Scientist: Let me put the two starting sequences down first. The target is a ParB/Sulfiredoxin domain-containing protein from Salipaludibacillus, possibly just one domain of it.

Target sequence: MRLSVELIDLQPSQLYLNRNKLRTLIMEGFQAEEIESDPLPVIKYNGELVLIDGHTKAFLADQQGVKNITVKYLAEVDHLNMYQKNVNLCKQEEITLIRDLAKQIIPHEDFERQWVQKHKSTTASNKGIQNDQ

Starting binder, a minibinder of 83 residues: LKGLSEGEKEKAENKQVEKIMAKVANGEKLEKVKDEKLQKKIRIQAALLILHKRHGIDLMGVSEDELAKTLKTLQEQKAKREQ

The predicted pose of the binder on its target:
Amino acid sequence: MRLSVELIDLQPSQLYLNRNKLRTLIMEGFQAEEIESDPLPVIKYNGELVLIDGHTKAFLADQQGVKNITVKYLAEVDHLNMYQKNVNLCKQEEITLIRDLAKQIIPHEDFERQWVQKHKSTTASNKGIQNDQ
Amino acid sequence: LKGLSEGEKEKAENKQVEKIMAKVANGEKLEKVKDEKLQKKIRIQAALLILHKRHGIDLMGVSEDELAKTLKTLQEQKAKREQ
């Protein structure tokens, strides 16, 4: 189901942004309007809308002054436990808004070590991971 | 702008970009221009400026050579995992 939601209502499920991915999207000329054609996936968890993929695009939309983006609500997802754990990690680090990710933009090598490698043991048994790296 | 050399067109475009970027630096919204190629250039520069000014994030400090090496490393790591 497609929804227009406020960016301030989205809970991140990714603790970091990859600096090189961010630069790549910027240099490609990413515009927030592109999200309308490719809505970002969300789930509902503890009464909150949780963004499960597309954190870099959501962040850039916020930086471009956009207040609302198009999301697609997923009623069921694989790996729900992983997203729940990742939301708790974000909240522990005071990442509760997409714009909070500004303080979590890290070089690619650190993103691989601190986020991707730590999730491999958890996600190796689970298929179809959609977290935006 | 018929009759302008490529150098004269480039100077005029650079002056227009400087004017727009000065407005963005002062907190104004990014103006829409008709030239799609110029509009893309302006969007890119505005995004880089805003990130630097608001958050101290310097994405221009990553050289094209360093980025190319990083992308090559990612591609090689992906290939090894798929063997």
């Amino acid at each position: 189901m497609r929804l227009s939601v406020e960016l301030i209502d989205l809970q991140p499920s990714q603790l970091y942004l990859n600096r090189n991915k961010l630069r790549t999207l910027i240099m490609e000329g990413f515009q927030a309007e592109e999200i309308e054609s490719d809505p970002l996936p969300v789930i509902k968890y503890n009464g909150e809308l949780v963004l499960i993929d597309g954190h870099t695009k959501a962040f850039l939309a916020d930086q471009q002054g956009v207040k609302n983006i198009t999301v697609k609500y997923l009623a069921e997802v694989d790996h729900l436990n992983m997203y729940q754990k990742n939301v708790n990690l974000c909240k522990q680090e005071e990442i509760t808004l997409i714009r909070d990710l500004a303080k979590q933009i890290i070089p690619h090598e650190d993103f691989e070590r601190q986020w991707v490698q730590k999730h491999k043991s958890t996600t190796a048994s689970n298929k179809g991971i959609q977290n935006d790296q | 702008l018929k009759g302008l050399s490529e150098g004269e067109k480039e100077k005029a475009e650079n002056k227009q970009v400087e004017k727009i970027m000065a407005k963005v630096a002062n907190g104004e919204k990014l103006e829409k221009v008709k030239d799609e190629k110029l509009q893309k250039k302006i969007r890119i520069q505005a995004a880089l400026l805003i990130l630097h000014k608001r958050h101290g994030i310097d994405l221009m400090g990553v050289s094209e050579d360093e980025l190319a090496k990083t992308l090559k490393t990612l591609q090689e790591q992906k290939a090894k995992r798929e063997q």

Which part of the target does the binder sit on?

Colleague: Mostly helical surface. One stretch runs from Arg19 to Glu28 and continues into a loop, Gly29 to Gln31. Beside it lie Phe59 to Gln64, with Ala102, Ile105 and His108 at the edge. So the site mixes greasy residues, such as Leu22, Ile26, Met27 and Phe59, with arginines and polar groups. Keep in mind that structures and binding outcomes here are all computed; none has been measured.

Scientist: The first round makes three substitutions in the binder: K53A, E64Q and R81Q. How does it compare with the starting design?

Colleague: Predicted affinity is lower, so the starting design stays the best design so far. Lys53 and Arg81 have no steady contact with the target, and Glu64 only grazes the target's Arg23. With all three changed, the model no longer places the binder reliably. Those contacts are too slight to explain the drop, and nothing here separates the three.

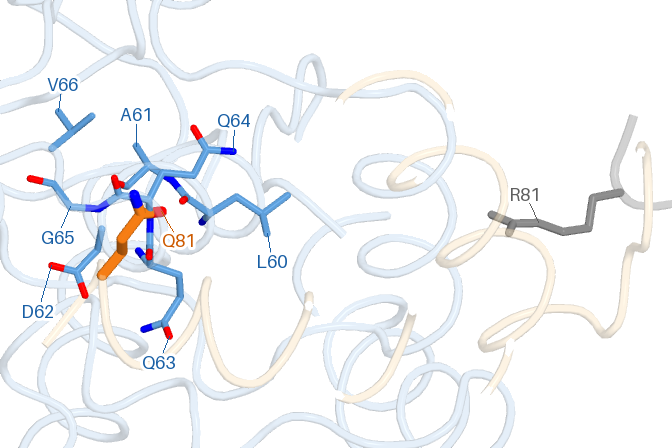
Close-up of R81Q, with the old side chain in gray, the new one in orange and target residues including Leu60, Asp62, Gln63 and Gln64 in blue, the variant laid onto the earlier design's pose. Throughout, dashed lines are the polar contacts of just the one model drawn; a bond that most other predictions lack is treated as absent in the text.

Scientist: The next round changes three leucines: L51D, L59F and L67T. What do they do at the interface, and what follows?

Colleague: The round comes out with lower predicted affinity, and none of it is kept. Leu51, on helix 3, sits against the target's Leu22, Phe59 and Gln63. Leu59, in a loop, covers Arg19, Leu22 and Arg23, and its backbone hydrogen-bonds to Arg23. Leu67, on helix 4, touches Asn20 and Arg23. No dependable arrangement survives the changes. A charged aspartate among greasy neighbors is a likely contributor, but the three are not tested apart.

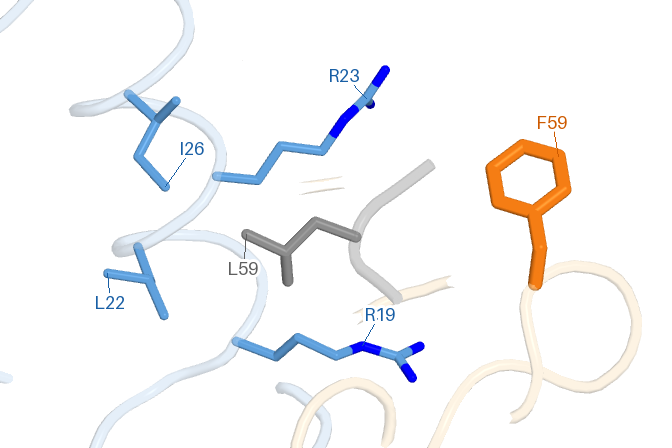
Close-up of L59F beside the target's Arg19, Leu22, Arg23 and Ile26, the variant laid onto the earlier design's pose.

Scientist: Now a single substitution on helix 3, H55F. What becomes of that position?

Colleague: Predicted affinity is lower than for the best design so far, which remains the start. His55 hydrogen-bonds to the target's Gln63 and rests against Ala102. With phenylalanine there, the model gives no trustworthy placement. Phenylalanine is aromatic too, but its side chain can't hydrogen-bond, and that probably matters next to Gln63.

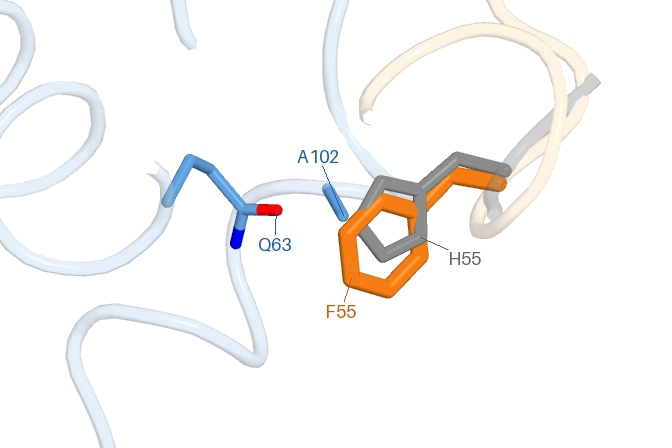
Close-up of H55F with the target's Gln63 and Ala102.

Scientist: Another single substitution on helix 3: K41D, a positive charge swapped for a negative one. Does it register?

Colleague: Strongly: predicted affinity is much higher, and K41D is carried forward in the new best design so far. Yet neither Lys41 nor Asp41 holds a steady contact with the target. The whole pose shifts instead. The binder's Met60 now meets Arg23 and Met27, while Val62 gives up Arg19 and its backbone hydrogen bond to Arg23, and Leu67 leaves Asn20. Those trades don't account for so large a gain.

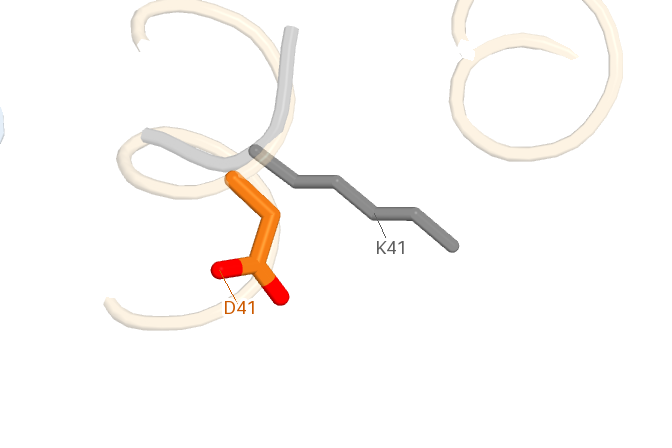
Close-up of K41D, where no target residue is close enough to be drawn.

Scientist: On top of K41D, the next round tries I44F. What was Ile44 doing?

Colleague: Here predicted affinity is much lower, and isoleucine stays. Ile44 lies against the target's Ile26 and Met27, a greasy patch. Phenylalanine is greasy as well, but the modelled complex loses its definition. The larger ring may simply not fit where isoleucine does.

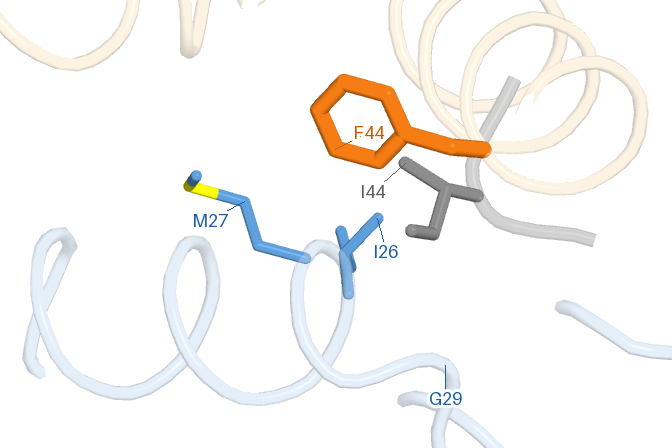
Close-up of I44F with the target's Ile26, Met27 and Gly29.

Scientist: Then come three together: R43L, D58E and L59D. How do they fare against the K41D design?

Colleague: Much lower predicted affinity, so the K41D design holds its place. Arg43's side chain hydrogen-bonds to the backbone of the target's Gly29 and lies along Gln31. Asp58 offers a backbone hydrogen bond to Arg19, and Leu59 keeps its contacts with Arg19, Leu22 and Arg23. None of this can be placed with confidence afterwards. Leucine can't replace Arg43's hydrogen bond, which may be part of the cost, though the round can't assign shares.

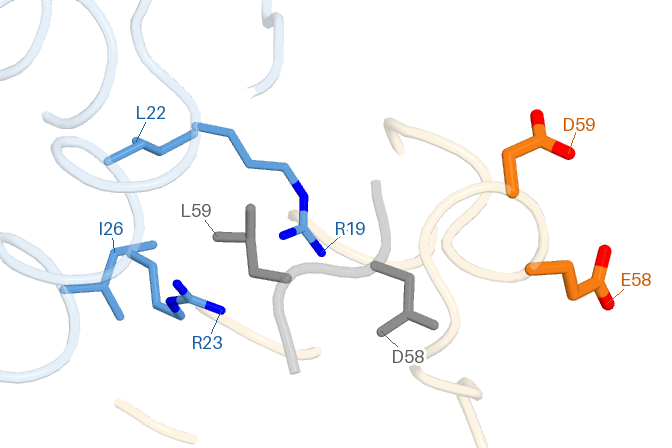
Close-up of L59D and D58E near the target's Arg19, Leu22, Arg23 and Ile26, the variant laid onto the earlier design's pose.

Scientist: The following round also has three: R43T, L48V and L59W. What is the result?

Colleague: It falls far behind the best design so far in predicted affinity and is dropped. Arg43 and Leu59 start from the contacts just described, and Leu48 sits on the target's Ile26. The interface is no longer modelled reliably with the new residues. Threonine is much shorter than arginine and uncharged, so it is probably a poor stand-in at 43, but the effects of the three remain tangled.

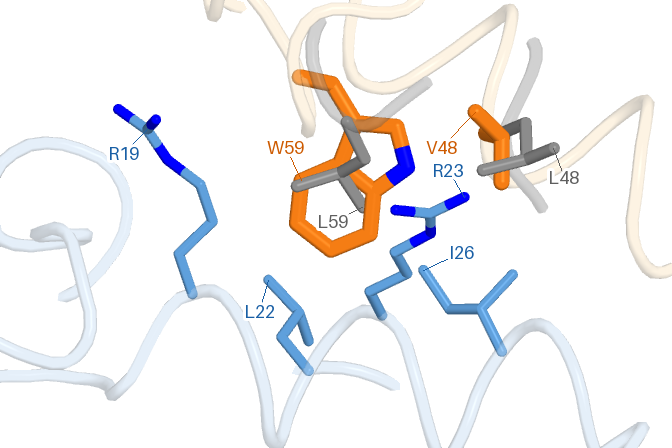
Close-up of L59W and L48V with the target's Arg19, Leu22, Arg23 and Ile26.

Scientist: A single substitution on helix 1 now, M21K. Does losing that methionine matter?

Colleague: Hardly. Predicted affinity is about the same, and the substitution isn't adopted. Met21 touches the target's Gln64; Lys21 has no steady contact. Elsewhere, the binder's Arg54 gains a hydrogen bond to Gln63, while Leu59 loses its backbone hydrogen bond to Arg23. The gains and losses may roughly cancel.

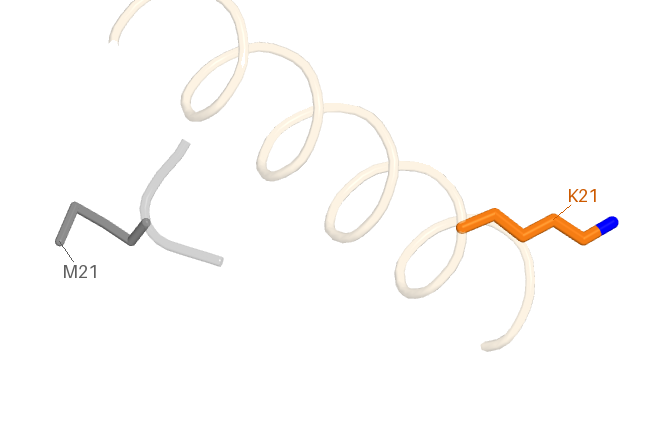
Close-up of M21K, the old binder laid onto the new pose, with no target residue close enough to be drawn.

Scientist: Back at position 55, the round tests H55M against the K41D design. What does methionine do there?

Colleague: Predicted affinity is much lower, and histidine stays. This time the model does place the new residue: Met55 still touches the target's Gln63 and Ala102. What goes is the hydrogen bond to Gln63, along with Leu51's contact with Leu22. Methionine is a poor hydrogen-bonding partner, so contact alone is probably not enough at this spot.

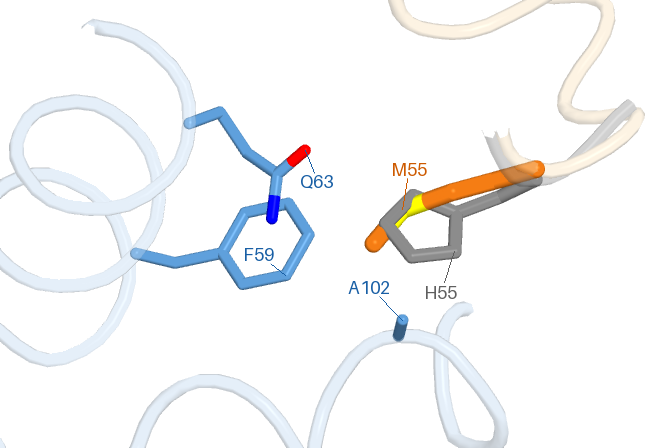
Close-up of H55M with the target's Phe59, Gln63 and Ala102.

Scientist: And I44T, alone, at the position facing Ile26 and Met27?

Colleague: That one lowers predicted affinity, and Ile44 is retained. The contacts look respectable on paper: Thr44 still reaches Ile26 and Met27 and adds a side-chain hydrogen bond to the backbone of Ile26. Arg54 also picks up one to Gln63. My inference is that a smaller, more polar side chain buries less greasy surface, and the extra hydrogen bonds don't make up for it.

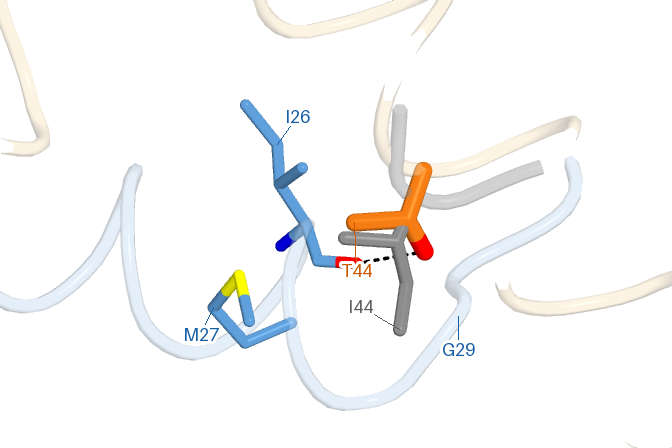
Close-up of I44T with the target's Ile26, Met27 and Gly29.

Scientist: The next round combines N14D and K19E on helix 1 with A46S on helix 3. Where does it land?

Colleague: Ahead: predicted affinity is higher, and all three join K41D in the best design so far. None of these residues has a steady contact with the target, before or after, and no other contact changes. The interface therefore gives no reason for the improvement, nor any way to divide the credit.

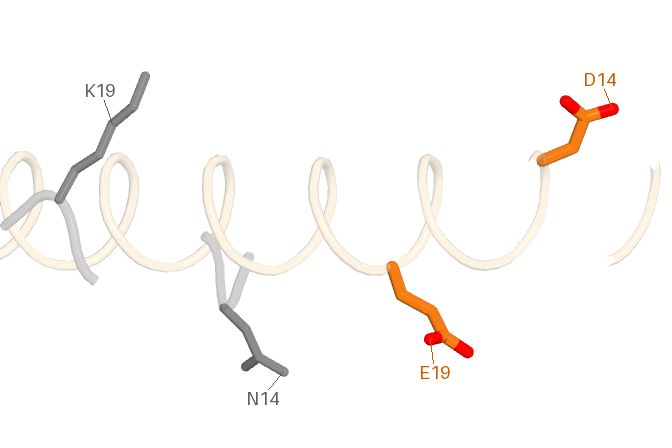
Close-up of N14D and K19E, the old binder laid onto the new pose, with no target residue close enough to be drawn.

Scientist: From that design, the round makes Q45F, H52N and E64R. What changes?

Colleague: A large step up in predicted affinity, and all three are carried forward. Again the altered residues themselves don't steadily touch the target. The shift shows up on helix 1: Glu6 hydrogen-bonds to the target's Asn20 and meets His108, and Glu10 makes a backbone hydrogen bond to Arg23. In exchange, Lys40 leaves Gly29 and Leu51 leaves Leu22. The new helix 1 contacts may help, but which substitution brings them about is unknown.

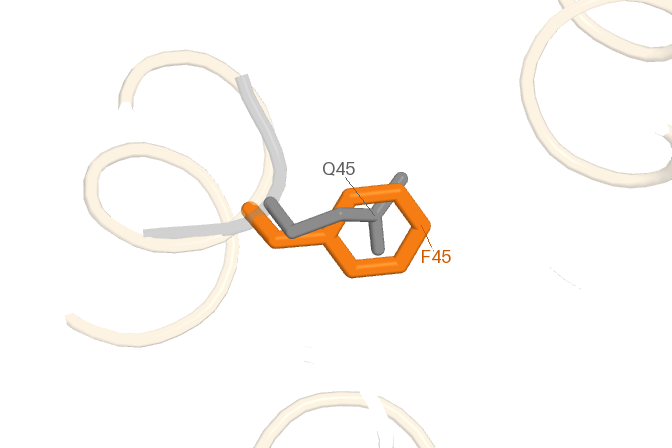
Close-up of Q45F, where no target residue is close enough to be drawn.

Scientist: With helix 1 engaged, the next round has E13W, V17P and L48Q. How does the target side respond?

Colleague: Predicted affinity is lower, and the best design so far is unchanged. Glu13 has a salt bridge with the target's Arg23 and a hydrogen bond to Thr24; Trp13 has neither and leans on Met27 and Glu28. Pro17 keeps Val17's contact with Met27, but Gln48 loses Leu48's hold on Ile26. The hydrogen bonds from Glu6 and Glu10 vanish too, while Gln16 trades its packing on Met27 for a hydrogen bond to that residue's backbone. Tryptophan has no charge to pair with Arg23, a plausible part of the loss.

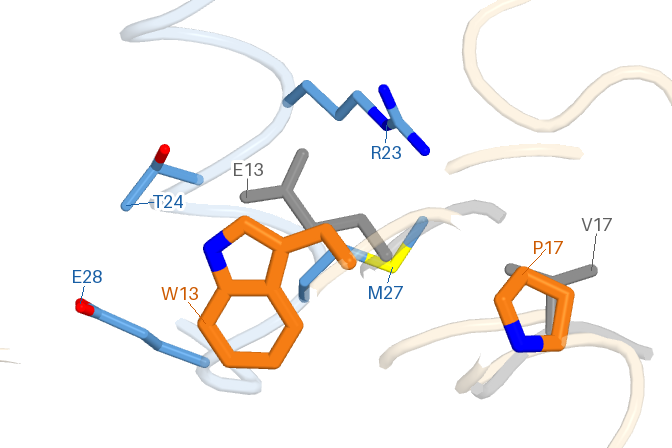
Close-up of E13W and V17P with the target's Arg23, Thr24, Met27 and Glu28.

Scientist: Next are G7S, A12E and H55Y together. Is there a difference?

Colleague: No real one: predicted affinity is about the same, and the three are left out. Ser7 and Glu12, like the residues they replace, have no steady contact. Tyr55 keeps the hydrogen bond to the target's Gln63 and the contact with Ala102. Gln16 lets go of Met27, and Arg43 no longer lies against Gly29. Tyrosine can hydrogen-bond as histidine does, which may be why the swap is tolerated.

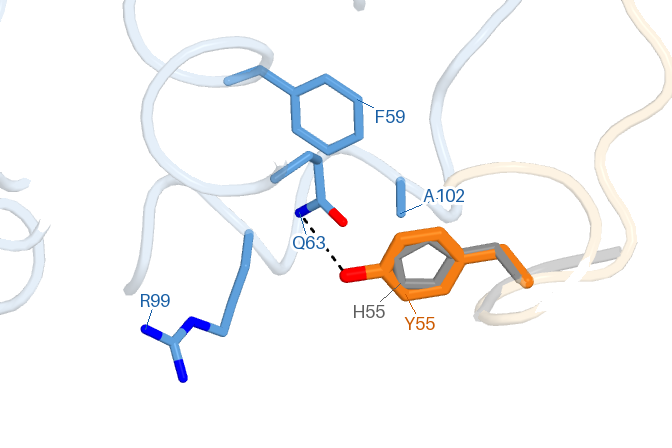
Close-up of H55Y with the target's Phe59, Gln63, Arg99 and Ala102.

Scientist: A single, conservative substitution now, E10D. What happens near Arg23?

Colleague: Predicted affinity barely moves, and glutamate stays. The backbone hydrogen bond to the target's Arg23 persists, and Asp10 forms a salt bridge with Arg23 where Glu10 simply lies against it. Both side chains carry a negative charge, which likely suits the arginine either way.

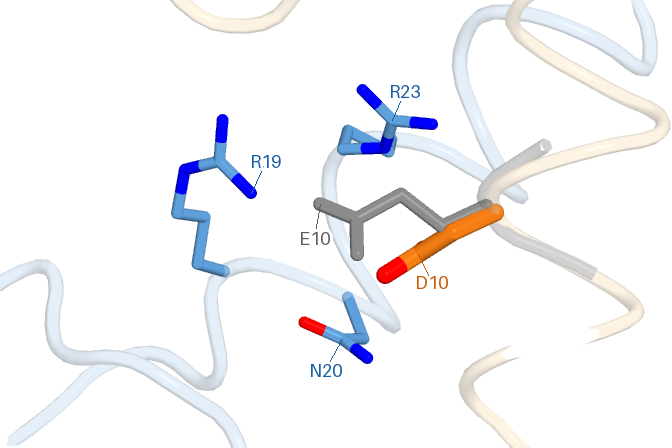
Close-up of E10D with the target's Arg19, Asn20 and Arg23.

Scientist: Then E13R, I50V and L59M in one round. What is the verdict?

Colleague: Lower predicted affinity, so none is kept. Arg13 still touches Thr24 and Met27 but loses the salt bridge with Arg23 and the hydrogen bond to Thr24. Val50 retains Ile50's contact with Gln63, and Met59 retains all of Leu59's contacts. Arg43 also loses its packing on Gly29. Placing a positive charge near the target's Arg23 is the likeliest problem, though the round doesn't isolate it.

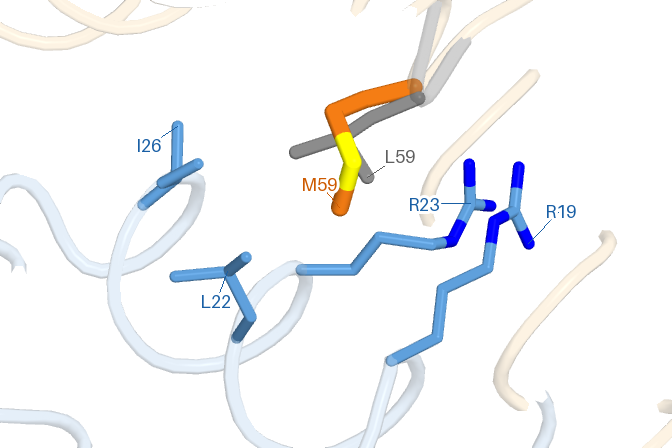
Close-up of L59M with the target's Arg19, Leu22, Arg23 and Ile26.

Scientist: The next set is V17F, A47R and L51S. How does the interface take it?

Colleague: Badly: predicted affinity is much lower, and the best design so far stands. Val17 touches the target's Met27, Ala47 touches Ile26, and Leu51 sits against Phe59 and Gln63. After the changes, no placement can be relied on. A bulky, charged arginine facing Ile26 is a reasonable suspect, but only one of three.

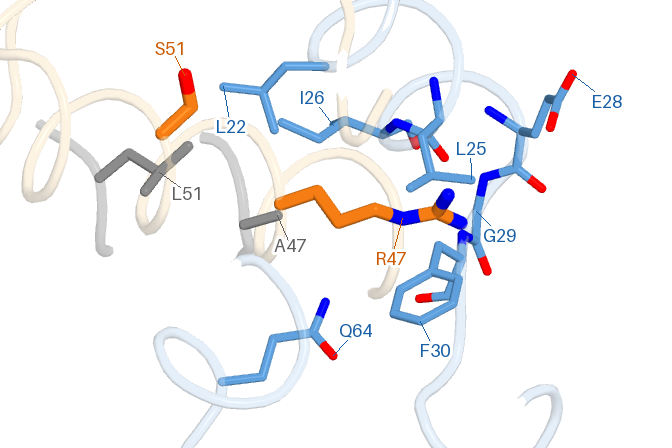
Close-up of L51S and A47R with target residues including Leu22, Ile26, Gly29 and Gln64, the variant laid onto the earlier design's pose.

Scientist: And A12E, H55Y and M60F together?

Colleague: Predicted affinity is about the same, and the design isn't updated. Tyr55 keeps the hydrogen bond to Gln63 and the contact with Ala102, Phe60 still meets Arg23 and Met27 as Met60 does, and Glu12 touches nothing steadily. Only Gln16's contact with Met27 is lost. Similar contacts fit a similar prediction.

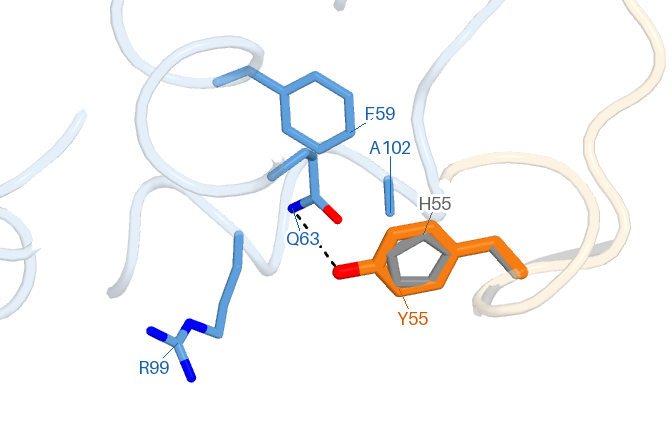
Close-up of H55Y with the target's Phe59, Gln63, Arg99 and Ala102.

Scientist: That was the last round. Which design finishes on top?

Colleague: The one that reached its final form with Q45F, H52N and E64R, on top of K41D, N14D, K19E and A46S. Its predicted affinity is much higher than the start's.

Final binder: LKGLSEGEKEKAEDKQVEEIMAKVANGEKLEKVKDEKLQKDIRIFSALLILNKRHGIDLMGVSRDELAKTLKTLQEQKAKREQ

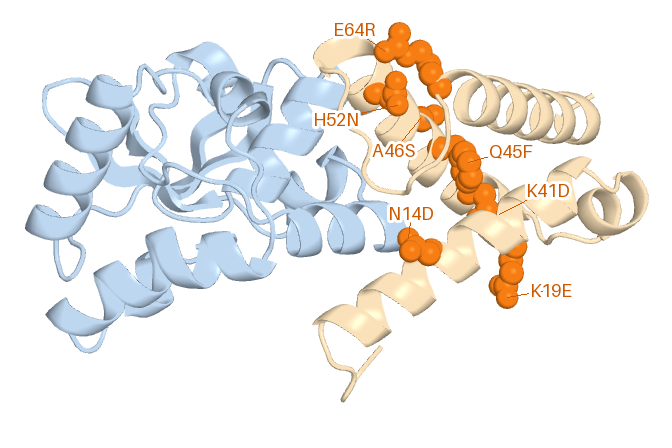
The whole final complex, with the target in pale blue, the binder in pale orange and the side chains that differ from the start shown as orange spheres.

Scientist: So what does this target want from a binder?

Colleague: The predictions favor a greasy core on helix 3. Ile44 belongs against Ile26 and Met27; phenylalanine and threonine each lower predicted affinity there on their own. Leu48 and Leu51 also look best left as leucine, and Ala47 as a small residue, though their replacements were only tried in groups.

Position 55 needs a side chain that hydrogen-bonds to Gln63 while touching Ala102. Histidine does this, and tyrosine seems to, judging from mixed rounds. Phenylalanine and methionine, each tested alone, fall short.

Around the target's Arg23, the predictions favor acids on helix 1. Glu10 can become aspartate at little cost, and Glu13 is better not made tryptophan or arginine, with the caution that both came in company. In the final model Asp14 also forms a salt bridge with Arg23, although it showed no steady contact when introduced. Arg43, bonded to Gly29's backbone, and Leu59 are worth keeping too, again on grouped evidence.

Scientist: And what should a designer avoid?

Colleague: Charge or extra bulk facing Ile26, and positive charge facing Arg23. Avoid, too, judging a substitution only by what it touches. All seven changes in the final design were made at positions without steady target contact at the time, and K41D, tested alone, gave a large predicted gain that the contacts don't explain.